# Stepwise changes to a nanobody designed against a Theileria annulata Sm-like protein

The target was the putative U6 snRNA-associated Sm-like protein of Theileria annulata.

Target sequence: MENSSPSAYISSITRKPVLVKLNNGSDFTGTLASLDERMNLAMENTCEYLDGVLVKSYGDAFIRGNNGIFKLYINF

Starting nanobody, numbered sequentially along the chain: QVQLQESGGGLVQAGGSLRLSCAASGSTSSIFRMGWYRQAPGKLRELVAAIESDGSTEYADSVKGRFTISRDNAKNTVYLQMNSLKAEDTAVYYCNARAIVGNKIVNYWGQGTQVTVSS

Here is the predicted structure of the unmutated complex.
Amino acid sequence: MENSSPSAYISSITRKPVLVKLNNGSDFTGTLASLDERMNLAMENTCEYLDGVLVKSYGDAFIRGNNGIFKLYINF
Amino acid sequence: QVQLQESGGGLVQAGGSLRLSCAASGSTSSIFRMGWYRQAPGKLRELVAAIESDGSTEYADSVKGRFTISRDNAKNTVYLQMNSLKAEDTAVYYCNARAIVGNKIVNYWGQGTQVTVSS
């Protein structure tokens, strides 16, 4: 692979379904719109779940990157 | 669709041990978390233990140090090793699997297995 930069990887996962798990027990599902090098994340069609139960639907959502705040899952 | 098959419940004396098993079948590739909940008569269902696809685990405070959740290498089967059982552990234990289906979280539940701890 010639171009394996962080930008190329982020582009490859943009527009894919993702699960974002926060340390506080919230799970967010949605479509990844952007992810930057500081782990700031923008999502579309975002839904929030607590203990597996839907608690709120958002349109667009933004999650700020802080150390250890969330895990990001793709290809599930 | 996911089907969950529980086994291993029964009657045991206080201080004893049981091992529960839960096998998932069907459309299992999108499961990201499996675990155990329990419900005693007149009480709300509560989380006992869960294991996520990355191997991380969560336990209720009341069972920490006594119960261990694990997943076997064939995947889609989880175990709950229950040691040092107490009367208050008496409940129906339900297997749960959480999956992503159509960009939504879906919960699947087993039918439950009775655990009874005699004092």

Every statement about binding rests on a computed assessment of the interface, and neither structures nor outcomes were measured.

Step 1. The starting nanobody received F32→L/D54→P/S56→T/I100→D. Its F32 and I100 had rested against target L19, with I100 also reaching F76, while D54 and S56 made polar contacts with target K71. Predicted binding was greatly reduced, and the variant could not be placed reliably. Putting a charge beside hydrophobic residues and removing a salt bridge were both plausible causes.

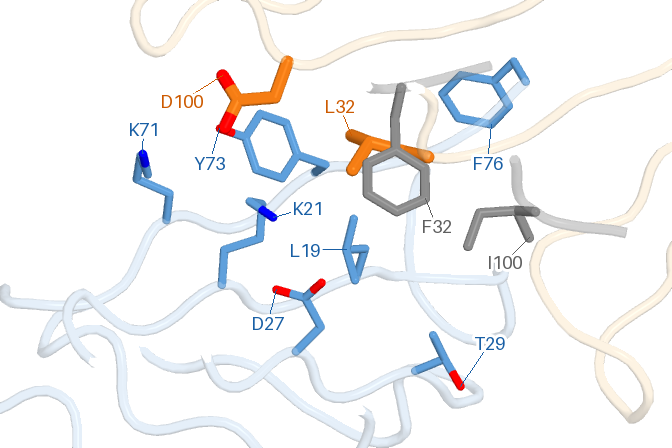
Binder changes F32→L/I100→D, with old side chains in gray, new ones in orange and target residues, including L19 and F76, in blue. Dashes in these pictures mark polar contacts in a single prediction; some don't hold up in repeat predictions, and the text doesn't count them.

Step 2. F32→Y/S56→D altered the CDR1 ring touching target L19 and the CDR2 serine hydrogen-bonded to target K71. The variant scored above the start and became the working design. Y32 kept the L19 contact, and binder D56 and E52 both gained salt bridges to K71, although binder I105 lost contact with target D27. Better charge pairing around the lysine probably helped, but neither change was tested alone.

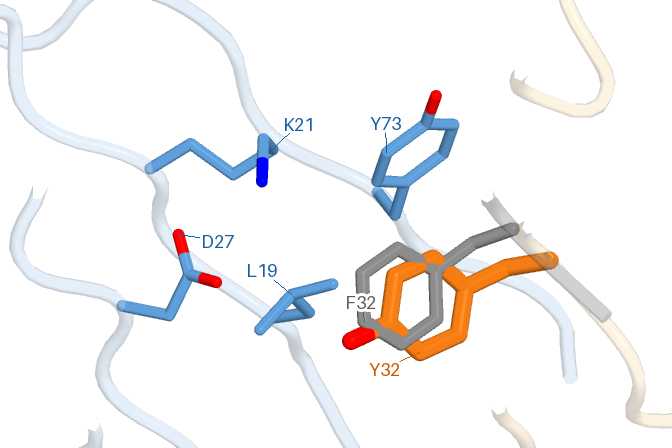
Binder change F32→Y with target L19, K21, D27 and Y73.

Step 3. E52→W replaced a CDR2 glutamate that formed salt bridges with target K21 and K71 and a hydrogen bond with target Y73. The modelled interface deteriorated sharply. No dependable arrangement emerged, presumably because a bulky, neutral indole could not stand in for a carboxylate between the lysines.

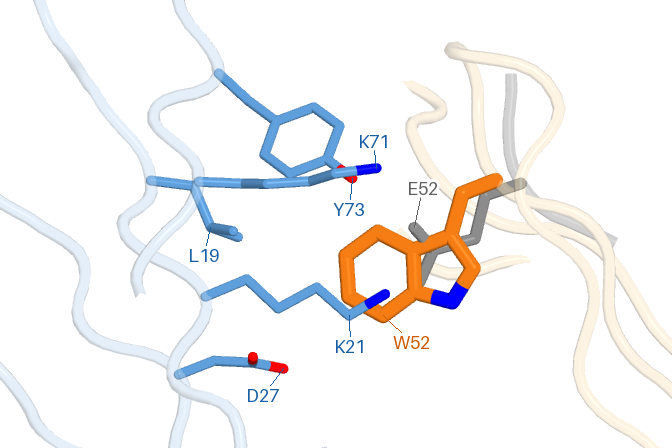
Binder change E52→W with target K21, K71 and Y73.

Step 4. E52→D/I100→K shortened the same glutamate and replaced the CDR3 isoleucine lying against target L19 and F76. The variant scored far below the working design. D52 kept its salt bridges, whereas K100 left L19, touched target T29 and F76, and hydrogen-bonded to the F76 backbone. Binder Y32 gained contacts with target K21 and D27, but binder Y37 lost its hydrogen bond to target D51. A charge on the hydrophobic patch, the shorter acid or both may have been responsible.

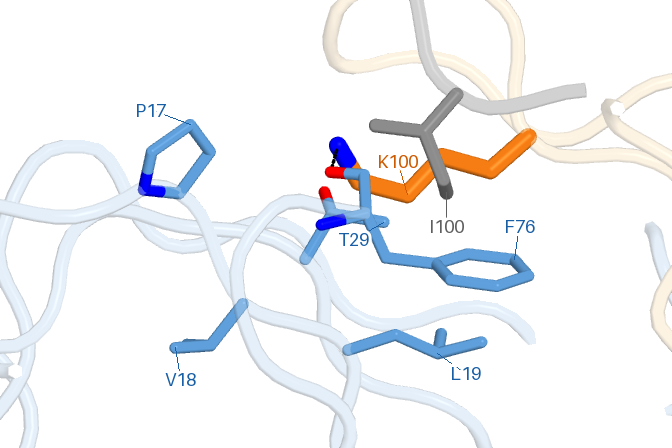
Binder change I100→K with target L19, T29 and F76.

Step 5. E52→Y put a phenol in place of the acid paired with target K21 and K71. Predicted binding was reduced. Y52 lay against target K21 and Y73 without the salt bridges. Binder E58 paired with K21 and binder D54 engaged Y73, but these contacts apparently did not make up for the missing charge.

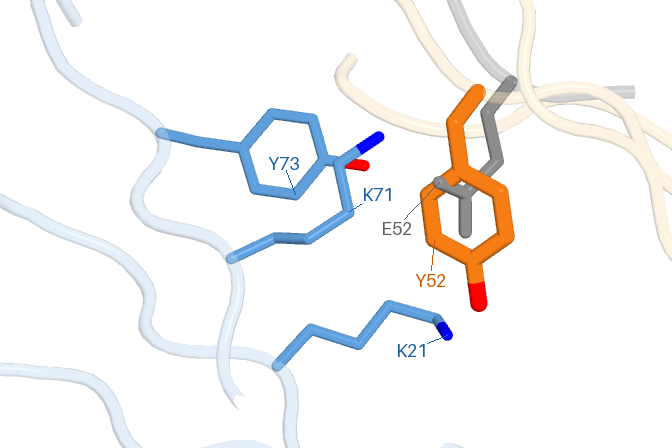
Binder change E52→Y with target K21, K71 and Y73.

Step 6. Y32→N/D54→S exchanged the ring on target L19 and an aspartate salt-bridged to target K71 for small polar residues. The result scored far below the working design and had no well-defined position on the target. The likely cost was giving up hydrophobic surface and a charge pair together.

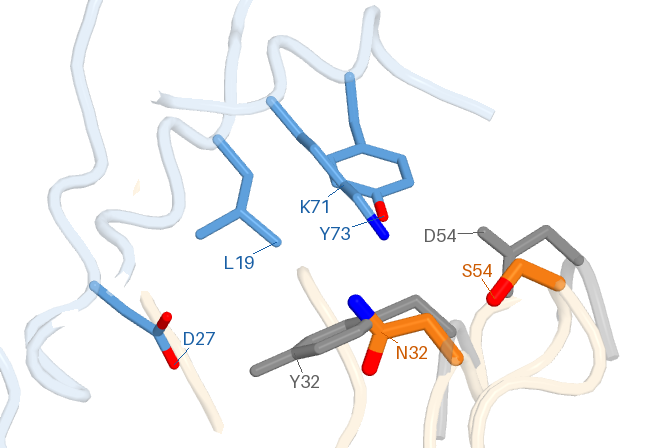
Binder changes Y32→N/D54→S with target L19, D27, K71 and Y73.

Step 7. In Y32→R/N107→G, the tyrosine had contacted target L19 and the CDR3 asparagine had hydrogen-bonded to the backbone of target G52. Predicted binding was strongly reduced, leaving the geometry of the complex uncertain. Arginine may have been a poor partner for leucine, and glycine may have loosened the loop as well as removing the bonding side chain.

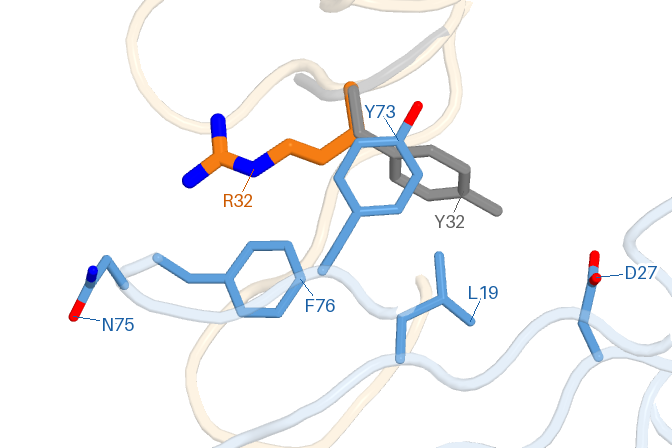
Binder change Y32→R, laid onto the earlier design's pose, with target L19, Y73 and F76.

Step 8. The changes were D54→N/R98→T/N103→S/I105→L. Binder D54 and R98 had formed salt bridges with target K71 and D51, respectively; N103 had bonded to target T29 and T31, and I105 had lain against target T29 and Y49. The modelled interface deteriorated severely, and new contacts could not be assigned. Loss of the charge pairs was one possible explanation, though the effects could not be separated.

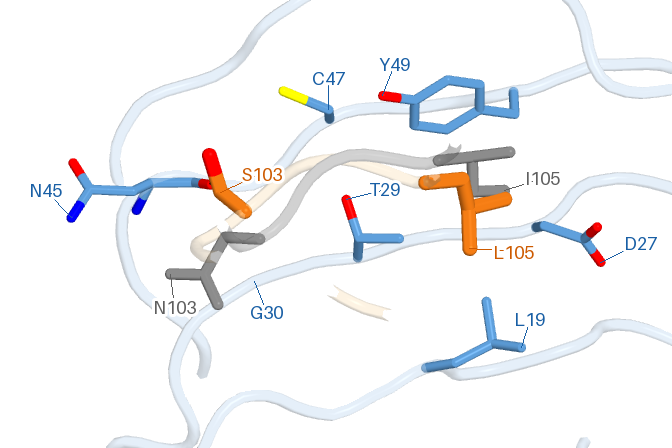
Binder changes N103→S/I105→L with target T29, G30 and Y49.

Step 9. R98→E reversed the charge of a CDR3 residue that lay along the target's D51–G52 loop, bonding to both the side chain and backbone of D51. Predicted binding was greatly reduced. No reliable complex was obtained, consistent with repulsion between the new glutamate and target D51.

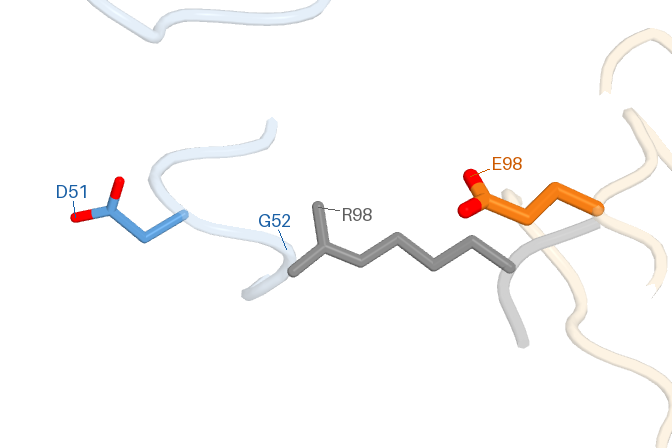
Binder change R98→E with target D51 and G52.

Step 10. D54→E/I100→T/K104→R/I105→V altered residues that touched, in order, target K71, L19 and F76, C47, and T29 and Y49. The variant scored far below the working design, with its placement unresolved. Although every charge was preserved, trimming the isoleucines may have thinned the hydrophobic contact, and the longer acid may have fitted less well.

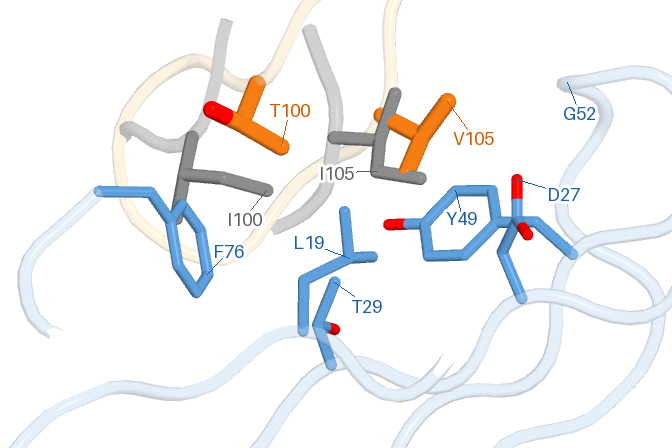
Binder changes I100→T/I105→V with target L19, T29, Y49 and F76.

Step 11. Next came D56→N/N103→H/K104→Y/N107→E. D56 had paired with target K71, while the CDR3 residues had contacted target T29, T31, C47 and G52. The modelled interface deteriorated markedly and yielded no trustworthy contacts. Neutralizing D56 and bringing an acid near the loop carrying target D51 could each have contributed.

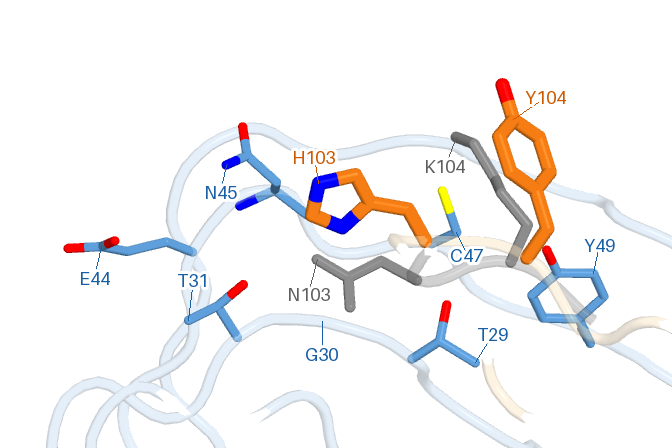
Binder changes N103→H/K104→Y with target T29, T31 and C47.

Step 12. R98→F substituted an aromatic ring for the arginine bonded to target D51. Predicted binding was reduced. F98 still lay against target D51 and G52, and binder R33 took up a salt bridge with D51. A neutral side chain thus seemed less disruptive here than an acid, although the ring could not reproduce arginine's polar bonds.

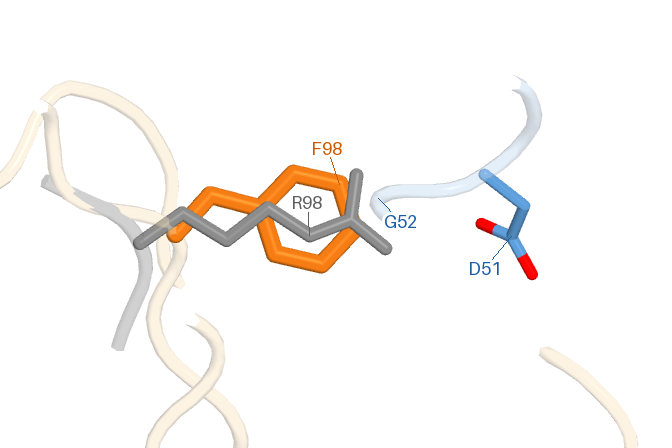
Binder change R98→F with target D51 and G52.

Step 13. E52→Q turned the acid contacting target K21, K71 and Y73 into an amide of similar size. It scored far below the working design. Q52 still touched K21 but made no salt bridges, and the hydrogen bond to Y73 passed to binder D54. With shape nearly unchanged, this pointed to the importance of the negative charge.

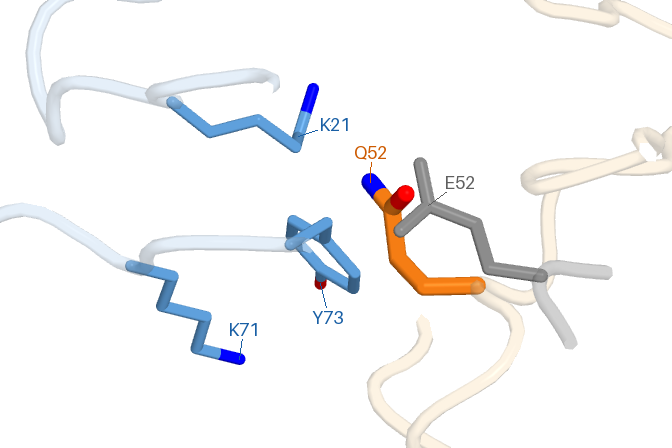
Binder change E52→Q with target K21, K71 and Y73.

Step 14. Y32→W enlarged the ring resting on target L19. Predicted binding was improved, and the change was carried into the working design. W32 reached target F76 as well as L19, while binder D54 gained close contact and a hydrogen bond with target Y73. The indole probably covered more of the hydrophobic patch than a single ring could.

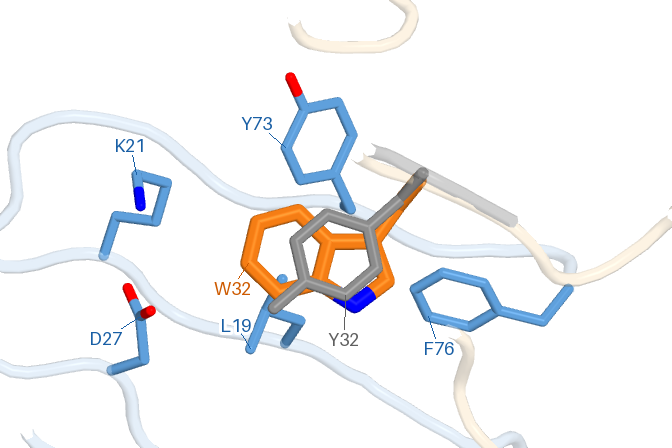
Binder change Y32→W with target L19, Y73 and F76.

Step 15. E52→Y was repeated, now alongside W32, with the glutamate again engaging target K21, K71 and Y73 beforehand. The modelled interface deteriorated sharply, and this time no credible docking remained. The lost salt bridges were again the probable cause, but the contacts did not explain why the penalty exceeded that in step 5.

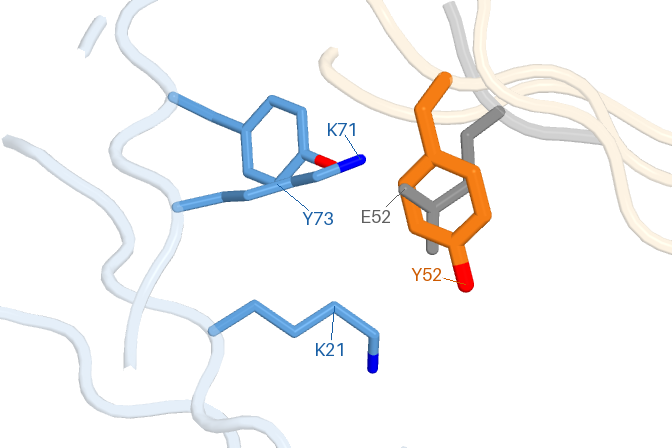
Binder change E52→Y with target K21, K71 and Y73.

Step 16. CDR3 received R98→M/G102→N/N103→Y/N107→Q. R98 and N107 had bonded to the target's D51–G52 loop, N103 had contacted target T29, G30 and T31, and G102 had no persistent partner. The variant scored above the working design and replaced it. Y103 kept the backbone bond to T29, spread across target K16, P17, G30 and T31, and hydrogen-bonded to the backbone of target R15. M98 and Q107 touched G52, with Q107 retaining the hydrogen bond, while N102 remained unengaged. At target D51, binder R33 gained a salt bridge and Y37 made added contact. The broad tyrosine contact may have driven the gain while R33 compensated for the lost arginine, but no change was isolated.

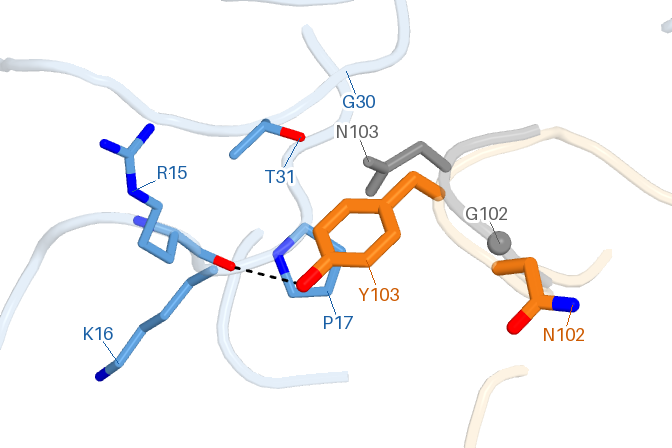
Binder changes G102→N/N103→Y with target R15, K16, P17, G30 and T31.

Step 17. D54→I replaced an aspartate that was salt-bridged to target K71 and hydrogen-bonded to target Y73. Predicted binding was reduced. I54 touched both residues but supplied neither bond, and binder Y103 lost its contacts with target R15 and K16. New contacts from binder W32 to target K21 and D27, and from I100 to target L19, apparently did not offset these losses.

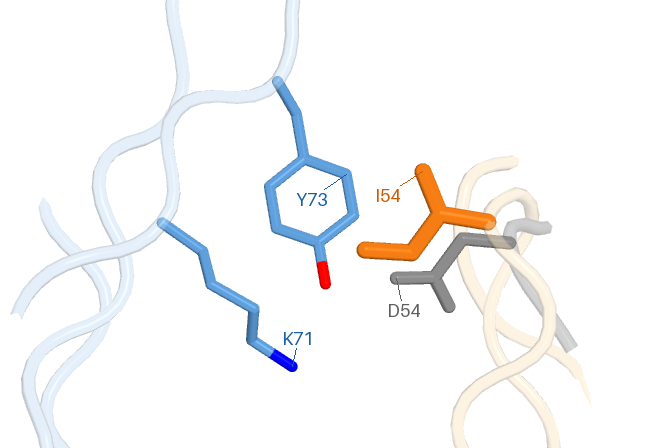
Binder change D54→I with target K71 and Y73.

Step 18. In W32→K/S53→W/I100→L/I105→Y, W32 had covered target L19 and shared target F76 with I100, S53 had only grazed target Y73, and I105 had lain against target T29 and Y49. The variant scored far below the working design and could not be positioned with confidence. Lysine probably suited the hydrophobic patch poorly, and the new rings may have crowded the interface.

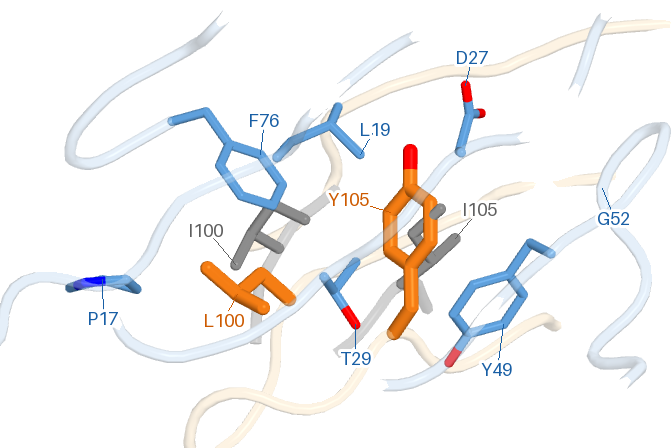
Binder changes I100→L/I105→Y with target L19, T29, Y49 and F76.

The best design overall came from step 16. It carried F32→W/S56→D/R98→M/G102→N/N103→Y/N107→Q, scored far above the start and had a confidently predicted interface.

Final sequence: QVQLQESGGGLVQAGGSLRLSCAASGSTSSIWRMGWYRQAPGKLRELVAAIESDGDTEYADSVKGRFTISRDNAKNTVYLQMNSLKAEDTAVYYCNAMAIVNYKIVQYWGQGTQVTVSS

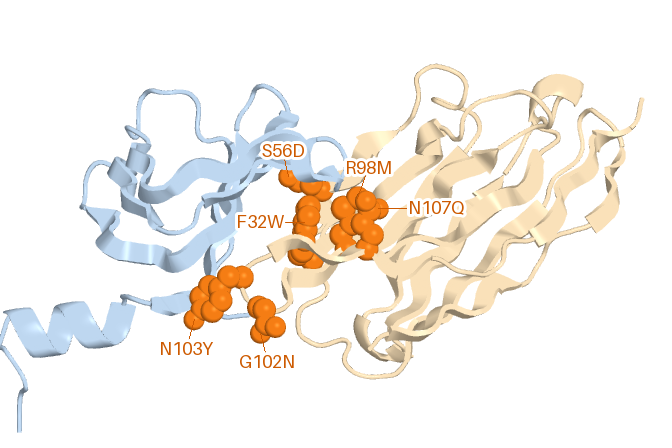
The whole final complex, with the target in pale blue, the binder in pale orange and side chains that differ from the start as orange spheres.

For this target, the predictions favored an acidic CDR2, with binder E52, D54 and D56 facing target K21, K71 and Y73. They also favored hydrophobic cover for target L19 and F76, supplied by a large aromatic at binder position 32, preferably tryptophan, and isoleucine at 100. Along the target's strands, the best model placed binder Y103 over P17, G30 and T31, and binder I105 against T29 and Y49. The evidence for positions 100, 103 and 105 came only from combined changes.

At the target's D51–G52 loop, the preferred models paired D51 with a binder arginine, at 98 or 33, and with binder Y37, while an amide at 107 bonded to the G52 backbone. The predictions argued against neutralizing binder E52 or D54 and against an acid at 98. Less directly, they also disfavored charged or small polar side chains at binder positions 32 and 100.